Substitutions in a nanobody against a Bacteroidales FAS1 domain-containing protein

The target was a FAS1 domain-containing protein from Bacteroidales, possibly a single domain of it: MKKILLAISIVLTIVSCTTDYNMNNTGLANGKFDGTMYDYFHSDSYNWDSLIIMIDRAGLQDLFNGEVEGYEEITFWGPTNNSIRRWMLEGGTGVPKRLKDLSPEECRKYVMTHVVKGKTMLNDIPRGTINMGSVSGGMTMYGEDNKNEMWVYTEQLPYNGVIDVGAVIIKIRSMRTLVDIDIASCNIEPTTGVVHSLHPNYTLGEL

The starting nanobody, numbered sequentially along its chain, was: DVQLVESGGGLVQPGGSLRLSCAASESSFSRRFMAWYRQGPGEQRELVAVIESSGTTEYADSVKGRFTISRDNAKNMVYLLMSNLRPEDTAVYYCNRNEDGPWGQGTQVTVSS

A model of the two together, with the target as the first chain:
């Protein structure tokens, strides 16, 4: 029993980041994408076309193509079209009605808060717990430019009432805004790093 | 720009019950943890109960088994059901997300025979 459970657990942890989105239907074999992160976004414009507009207006194509020295690999906490739409519809004063109305500097600001140097995969992220609002375990990340603090951690979900046998999921608490952010898909691996897509209920600007 | 409005306090006898409400004016409410605090006369504000965005609840030892925190994400509301109230529960009660945020006016709970 123990030996069989150990083998099964190793296999199960490889594919464990699942949410309301089924990224397994993207056609990616084991999460690897044969191209840069920028190429990956273009391969799935249904999810990423608003982000592409912001990247292009910010002049960040080289960053997402792995062509910037010091950014050979990055981790991207990716806001999808739903997250950008939520921001535009629910934003207060100063939020434009169209992405084309943002300045390049504003586009850079909102994109770079989701960029972290280095490649951090699901298995690199420690378990975390919360007790009476206090966080323990996990790891701290800072977005580029603004150094927005993120507490990033993993949980292993129960399965059929059995603790620690379900999917391992990534969660974020923005320490700047105190908003909790779920991950829709993880470990999307273009040649220039890793993408973890944020849940569609995330609103751009909350990191 | 977040406004937190507490209500439902009042005068109640020992052993009685009250339900406090907190209205929050923000679109990200469902993804934030929320908490109730209380401040008695001459005392520092203390944490009473927490409800996480997941729905998980935790309580200070002094109120376990007597108080229940809950939330309604569709209405942006947090509640505190207080049962078996004691004179030492007398305080102004506040909802917030942490100790640093803007505070509402609170709602007074007085437990007195």
């Amino acid at each position: 029993m123990k030996k069989i459970l150990l083998a099964i657990s190793i296999v199960l942890t490889i594919v464990s980041c699942t949410t309301d989105y089924n990224m397994n239907n993207t056609g990616l074999a084991n999460g690897k994408f044969d191209g840069t992160m920028y190429d990956y976004f273009h391969s799935d414009s249904y999810n990423w076309d608003s982000l592409i507009i912001m990247i292009d207006r910010a002049g960040l194509q080289d960053l997402f193509n792995g062509e910037v020295e010091g950014y050979e690999e990055i981790t991207f906490w990716g806001p999808t079209n739903n997250s950008i739409r939520r921001w535009m519809l629910e934003g207060g004063t100063g939020v434009p009605k169209r992405l084309k109305d943002l300045s390049p500097e504003e586009c850079r600001k909102y994109v770079m808060t989701h960029v972290v140097k280095g490649k951090t995969m699901l298995n690199d992220i420690p378990r975390g717990t919360i007790n009476m609002g206090s966080v323990s375990g996990g790891m701290t990340m800072y977005g580029e430019d603004n150094k927005n603090e993120m507490w990033v951690y993993t949980e292993q979900l129960p399965y059929n009432g059995v603790i620690d046998v379900g999917a391992v999921i990534i969660k974020i608490r923005s320490m700047r805004t105190l908003v909790d952010i779920d991950i829709a898909s993880c470990n999307i691996e273009p040649t220039t790093g890793v993408v973890h897509s944020l849940h569609p209920n995330y609103t751009l600007g909350e990191l | 720009d977040v406004q937190l409005v507490e209500s439902g306090g009042g005068l109640v006898q020992p052993g009685g019950s009250l339900r406090l409400s907190c209205a929050a004016s923000e679109s990200s409410f469902s993804r934030r943890f929320m908490a109730w605090y209380r401040q008695g006369p001459g005392e520092q504000r203390e944490l009473v109960a927490v409800i996480e965005s997941s729905g998980t609840t935790e309580y200070a030892d002094s109120v376990k088994g007597r108080f229940t925190i809950s939330r309604d994400n569709a209405k942006n509301m947090v509640y505190l059901l207080m049962s078996n109230l004691r004179p030492e529960d007398t305080a102004v009660y506040y909802c917030n997300r942490n100790e640093d945020g803007p505070w509402g006016q609170g709602t007074q709970v007085t437990v007195s025979s």

Every structure and effect on binding described here came from a model's predictions, and none was measured.

The first mutant, R31M in the nanobody's CDR1, gave a large predicted loss. R31 had formed a salt bridge with target E206, hydrogen-bonded to the backbones of D180 and N201, and rested against V179, although it lay near the like charge of target R86. With methionine the model could not place the nanobody reliably, suggesting that a long side chain without the charge was insufficient.

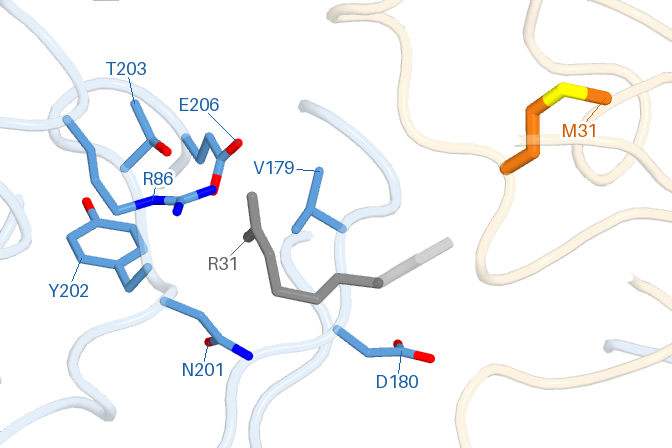
R31M is overlaid on the earlier pose, with the old side chain gray, the new one orange, and target residues including V179, N201 and E206 blue. Only one of the repeated predictions is pictured each time, with dashes for its possible hydrogen bonds; the discussion ignores those that don't recur across predictions.

Next door, R32L ranked far worse than the starting design. The arginine had lain against target V179 and hydrogen-bonded to the backbone of T177. Leucine's side chain cannot make that bond, which may be why no dependable complex emerged.

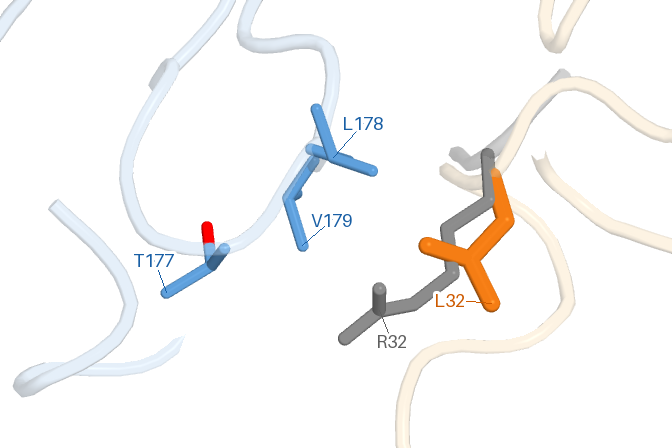
R32L is shown with target T177, L178 and V179.

In CDR2, S53H was predicted to impair binding severely. The small serine had sat against target D180 and hydrogen-bonded to it. The mutant's placement was uncertain, perhaps because a histidine ring needed more room than the site offered.

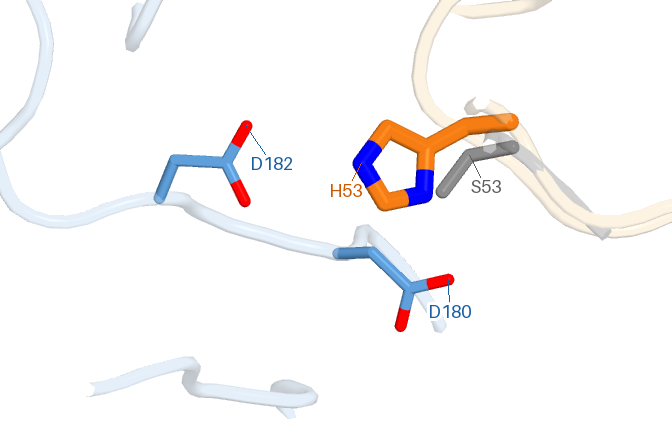
S53H is shown with target D180 and D182.

R31S was computed to be highly unfavorable. Serine is polar but short and neutral, so it was unlikely to replace arginine's bonds to target E206 and N201. The model found no convincing way to dock it.

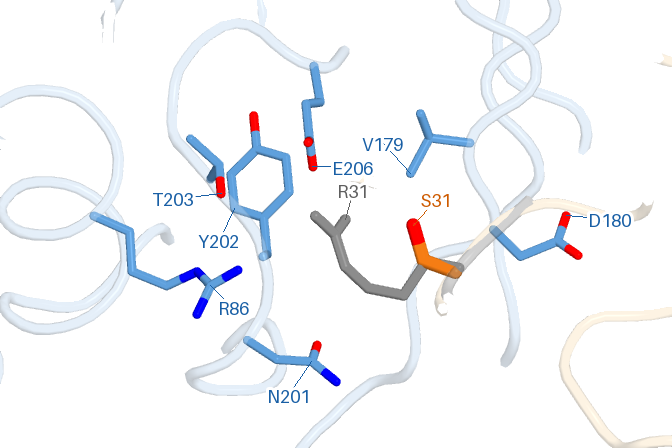
R31S is overlaid on the earlier pose near target D180, N201 and E206.

Combining F33N in CDR1, E58S in CDR2 and N98P in CDR3 produced a large predicted loss. F33 had leaned on target R173, and N98 on target L178. E58 had touched target N131 and M132, hydrogen-bonding to the latter's backbone. The mutant had no reliable pose, and the loss could not be assigned to any single substitution.

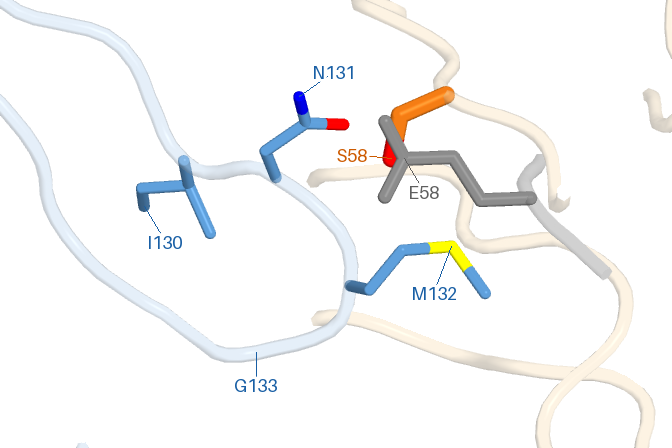
E58S is shown with target I130, N131, M132 and G133.

F33Q was predicted to improve binding, and it replaced the starting design as the best design so far. Where phenylalanine had only rested against target R173, glutamine hydrogen-bonded to that residue and to the backbone of target G133. An amide can both donate and accept hydrogen bonds, which probably suited these polar partners better than an aromatic ring.

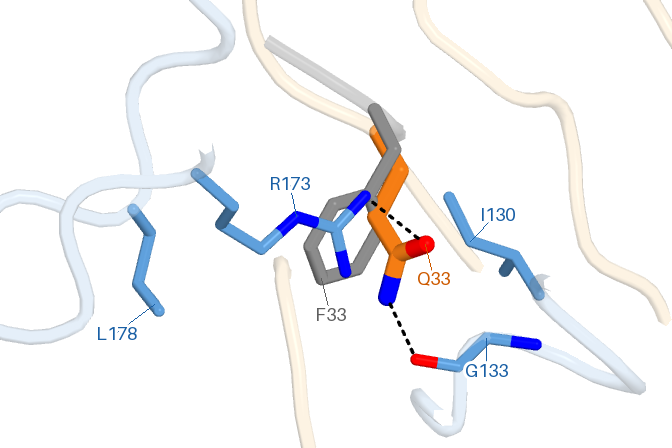
F33Q is shown with target I130, G133, R173 and L178.

On that background, S28D and R31H in CDR1 together with E52S in CDR2 ranked far worse. S28 and R31 had both bonded to target E206, while E52 had lain against target I130. Aspartate at 28 could have repelled E206, and a mostly neutral histidine would have been a poor salt-bridge partner. The modelled complex was too uncertain to confirm either idea, and the substitutions were not tested separately.

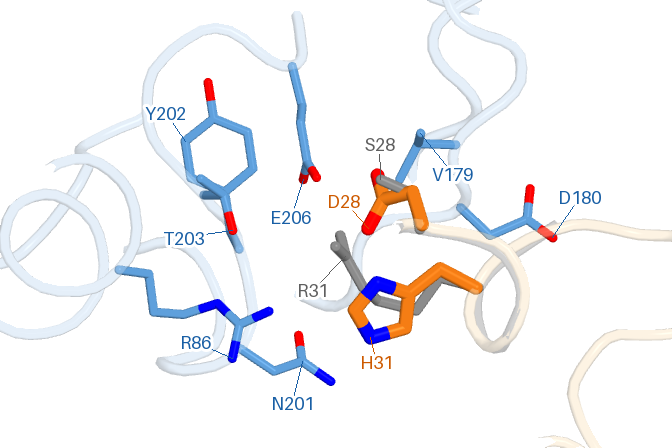
R31H and S28D are overlaid on the earlier pose near target N201, T203 and E206.

R32Y was predicted to destabilize the complex greatly. In the best design so far, R32 lay along target L178 and V179 and bonded to the T177 backbone. Tyrosine, like leucine, left the docking unresolved, suggesting that bulk could not replace arginine's flexible reach and charged, hydrogen-bonding tip.

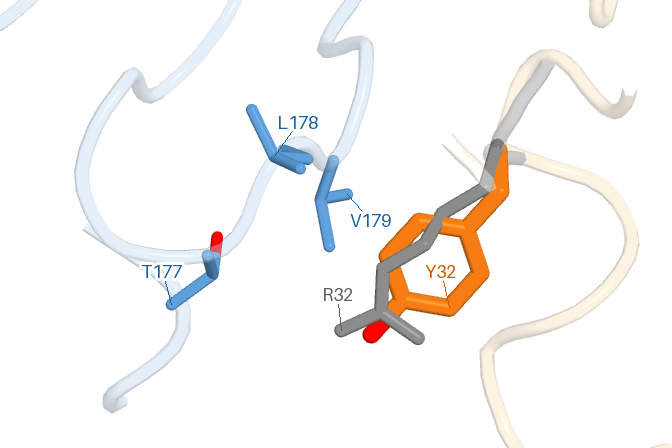
R32Y is shown with target T177, L178 and V179.

E52Q brought a predicted gain and was carried forward. Both side chains touched target I130, and nanobody Q33 now also settled against target R173. In the starting design E52 had formed a salt bridge with R173 while lying close to the like charge of target D180, but neither interaction remained after F33Q. Removing a charge that no longer had a partner may therefore have helped.

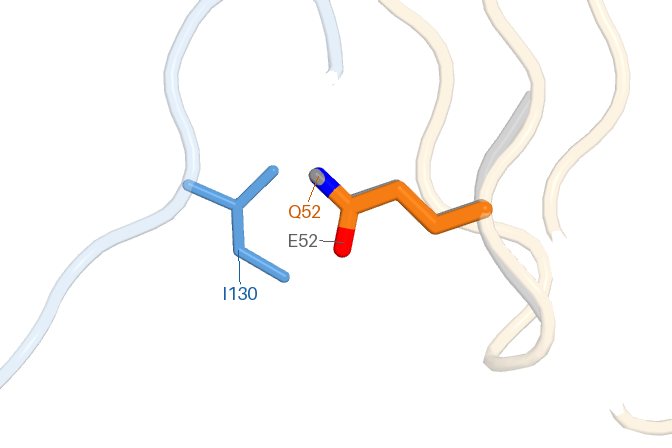
E52Q is shown with target I130.

At the same position, Q52Y ranked worse, so glutamine stayed. Tyrosine kept the contact with target I130, reached G133, and added hydrogen bonds to the M132 and G133 backbones. However, nanobody Q33 lost its packing against target R173, and nanobody V50 lost contact with G133. The ring's new bonds apparently did not repay the disturbance to its neighbors.

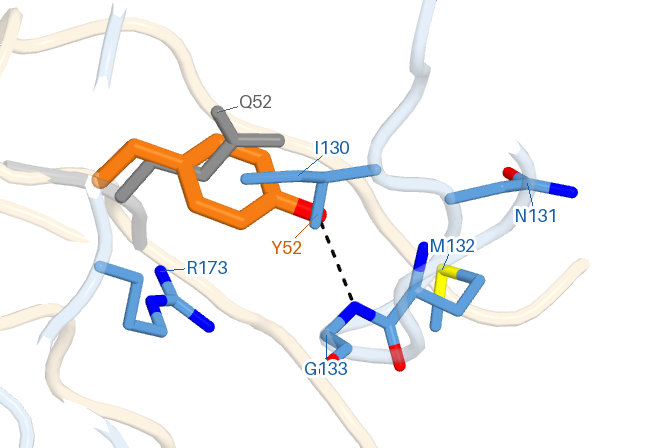
Q52Y is shown with target I130, M132, G133 and R173.

R31K was computed to be favorable and joined F33Q and E52Q in the best design so far. Lysine preserved the salt bridge with target E206, the contact with V179 and the backbone pairing with D180, and it remained near R86. It also hydrogen-bonded to target T203 and restored the bond to the N201 backbone seen in the starting design. Its compact charged tip seemed to fit among these groups better than arginine's broad one.

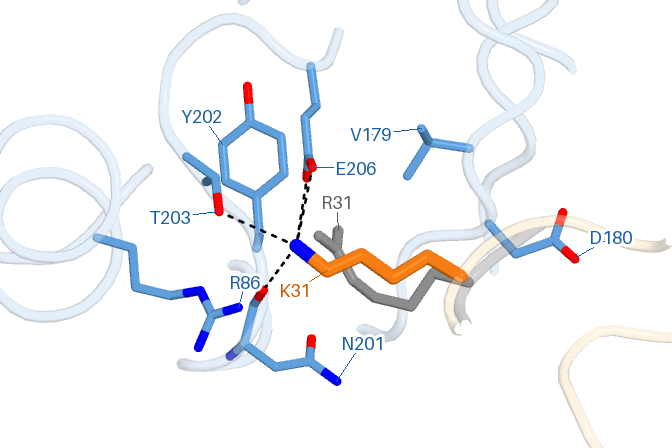
R31K is shown with target R86, V179, D180, N201, T203 and E206.

A large predicted loss followed from K31L. The nanobody shifted on the target, and lysine's contacts gave way to just a hydrogen bond from the leucine backbone to target R86. Nanobody R32 also came away from target L178. As with methionine and serine, the likely cause was the missing positive charge beside E206.

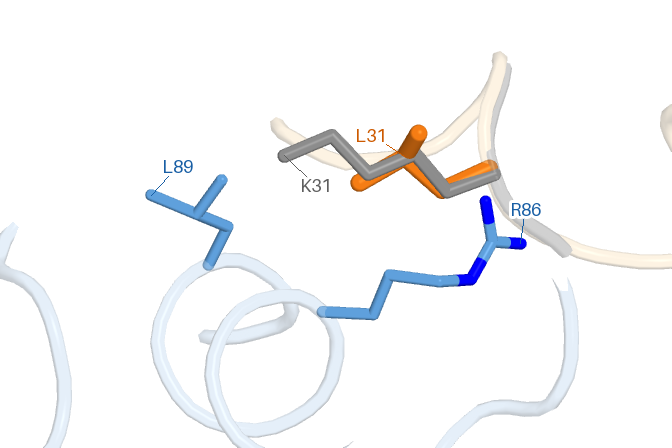
K31L is shown near target R86 and L89, with the earlier nanobody overlaid on the new pose.

Q33L was predicted to impair binding sharply. Leucine is close to glutamine in size, but its side chain cannot hydrogen-bond to target R173 or the G133 backbone. No trustworthy pose was found, consistent with a preference for those polar bonds over hydrophobic contact alone.

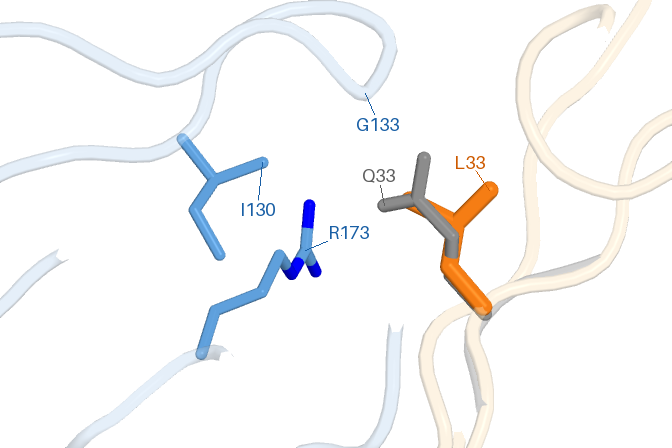
Q33L is overlaid on the earlier pose near target I130, G133 and R173.

E58D in CDR2, with R97Y and E99P in CDR3, was predicted to stabilize the complex, and all three were kept. The shorter D58 retained its packing and hydrogen bond with target M132 but no longer touched N131. Y97 lay against target L178, as arginine had, and neither residue at 99 made lasting contact with the target. Elsewhere, nanobody K31 gained packing against target N201, while R32 lost it against L178 and V179. These contacts did not clearly explain the gain. Tyrosine may have suited the hydrophobic L178, or proline may have stiffened the loop, but no mutant isolated either effect.

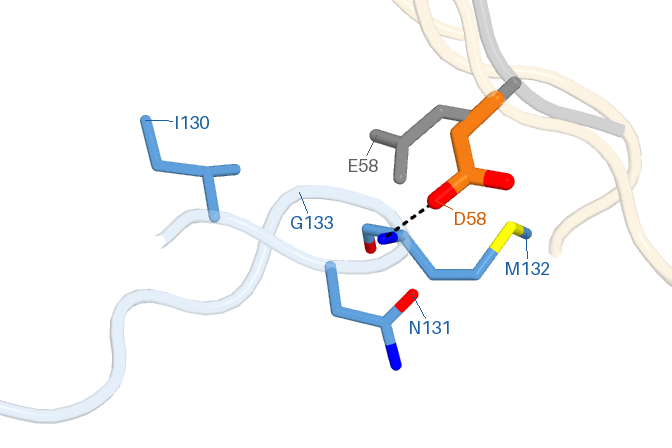
E58D is shown with target I130, N131, M132 and G133.

S54G in CDR2 left predicted binding essentially unchanged and was not adopted. Serine had only grazed target K171, and glycine made no persistent contact, so there was probably little to lose.

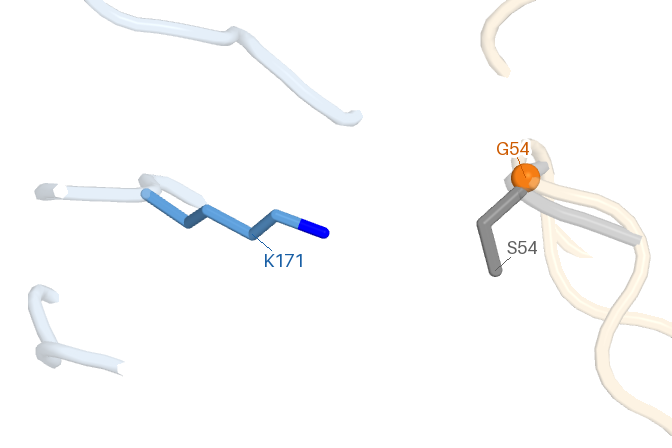
S54G is shown with target K171.

The best design overall carried R31K, F33Q, E52Q, E58D, R97Y and E99P. It ranked far better than the starting design, and its interface was modelled with confidence. Its sequence was: DVQLVESGGGLVQPGGSLRLSCAASESSFSKRQMAWYRQGPGEQRELVAVIQSSGTTDYADSVKGRFTISRDNAKNMVYLLMSNLRPEDTAVYYCNYNPDGPWGQGTQVTVSS

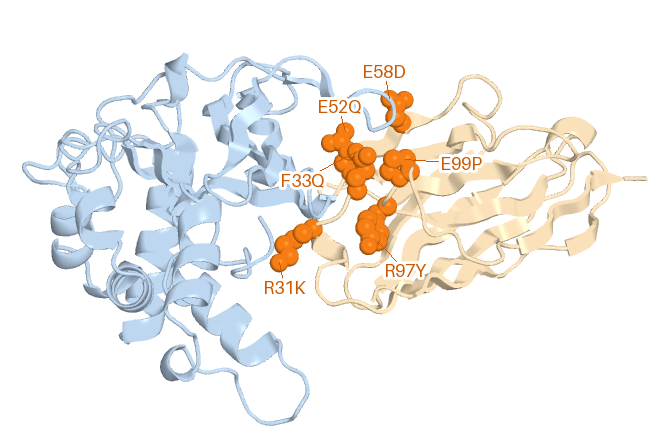
The final complex is shown with the target pale blue, the nanobody pale orange, and side chains that differ from the start as orange spheres.

The predictions favored a binder anchored by polar contacts from CDR1. Position 31 called for a positive charge beside target E206, preferably lysine, which also reached N201 and T203, while nanobody S28 gave E206 a further hydrogen bond. Position 32 did best with arginine bonding to the target's T177 backbone, and position 33 with glutamine bridging target G133 and R173.

In CDR2, the predictions favored a neutral amide at 52 against target I130 and a small hydrogen-bonding serine at 53 against D180, while 54 tolerated glycine. The target's hydrophobic M132 was covered by nanobody L47, V50 and D58, and its L178 by Y97 and N98, although D58, Y97 and P99 were supported only as a set. The predictions argued against uncharged residues at 31, leucine or tyrosine at 32, leucine at 33, and the rings tried at 52 and 53, even where a ring added hydrogen bonds of its own.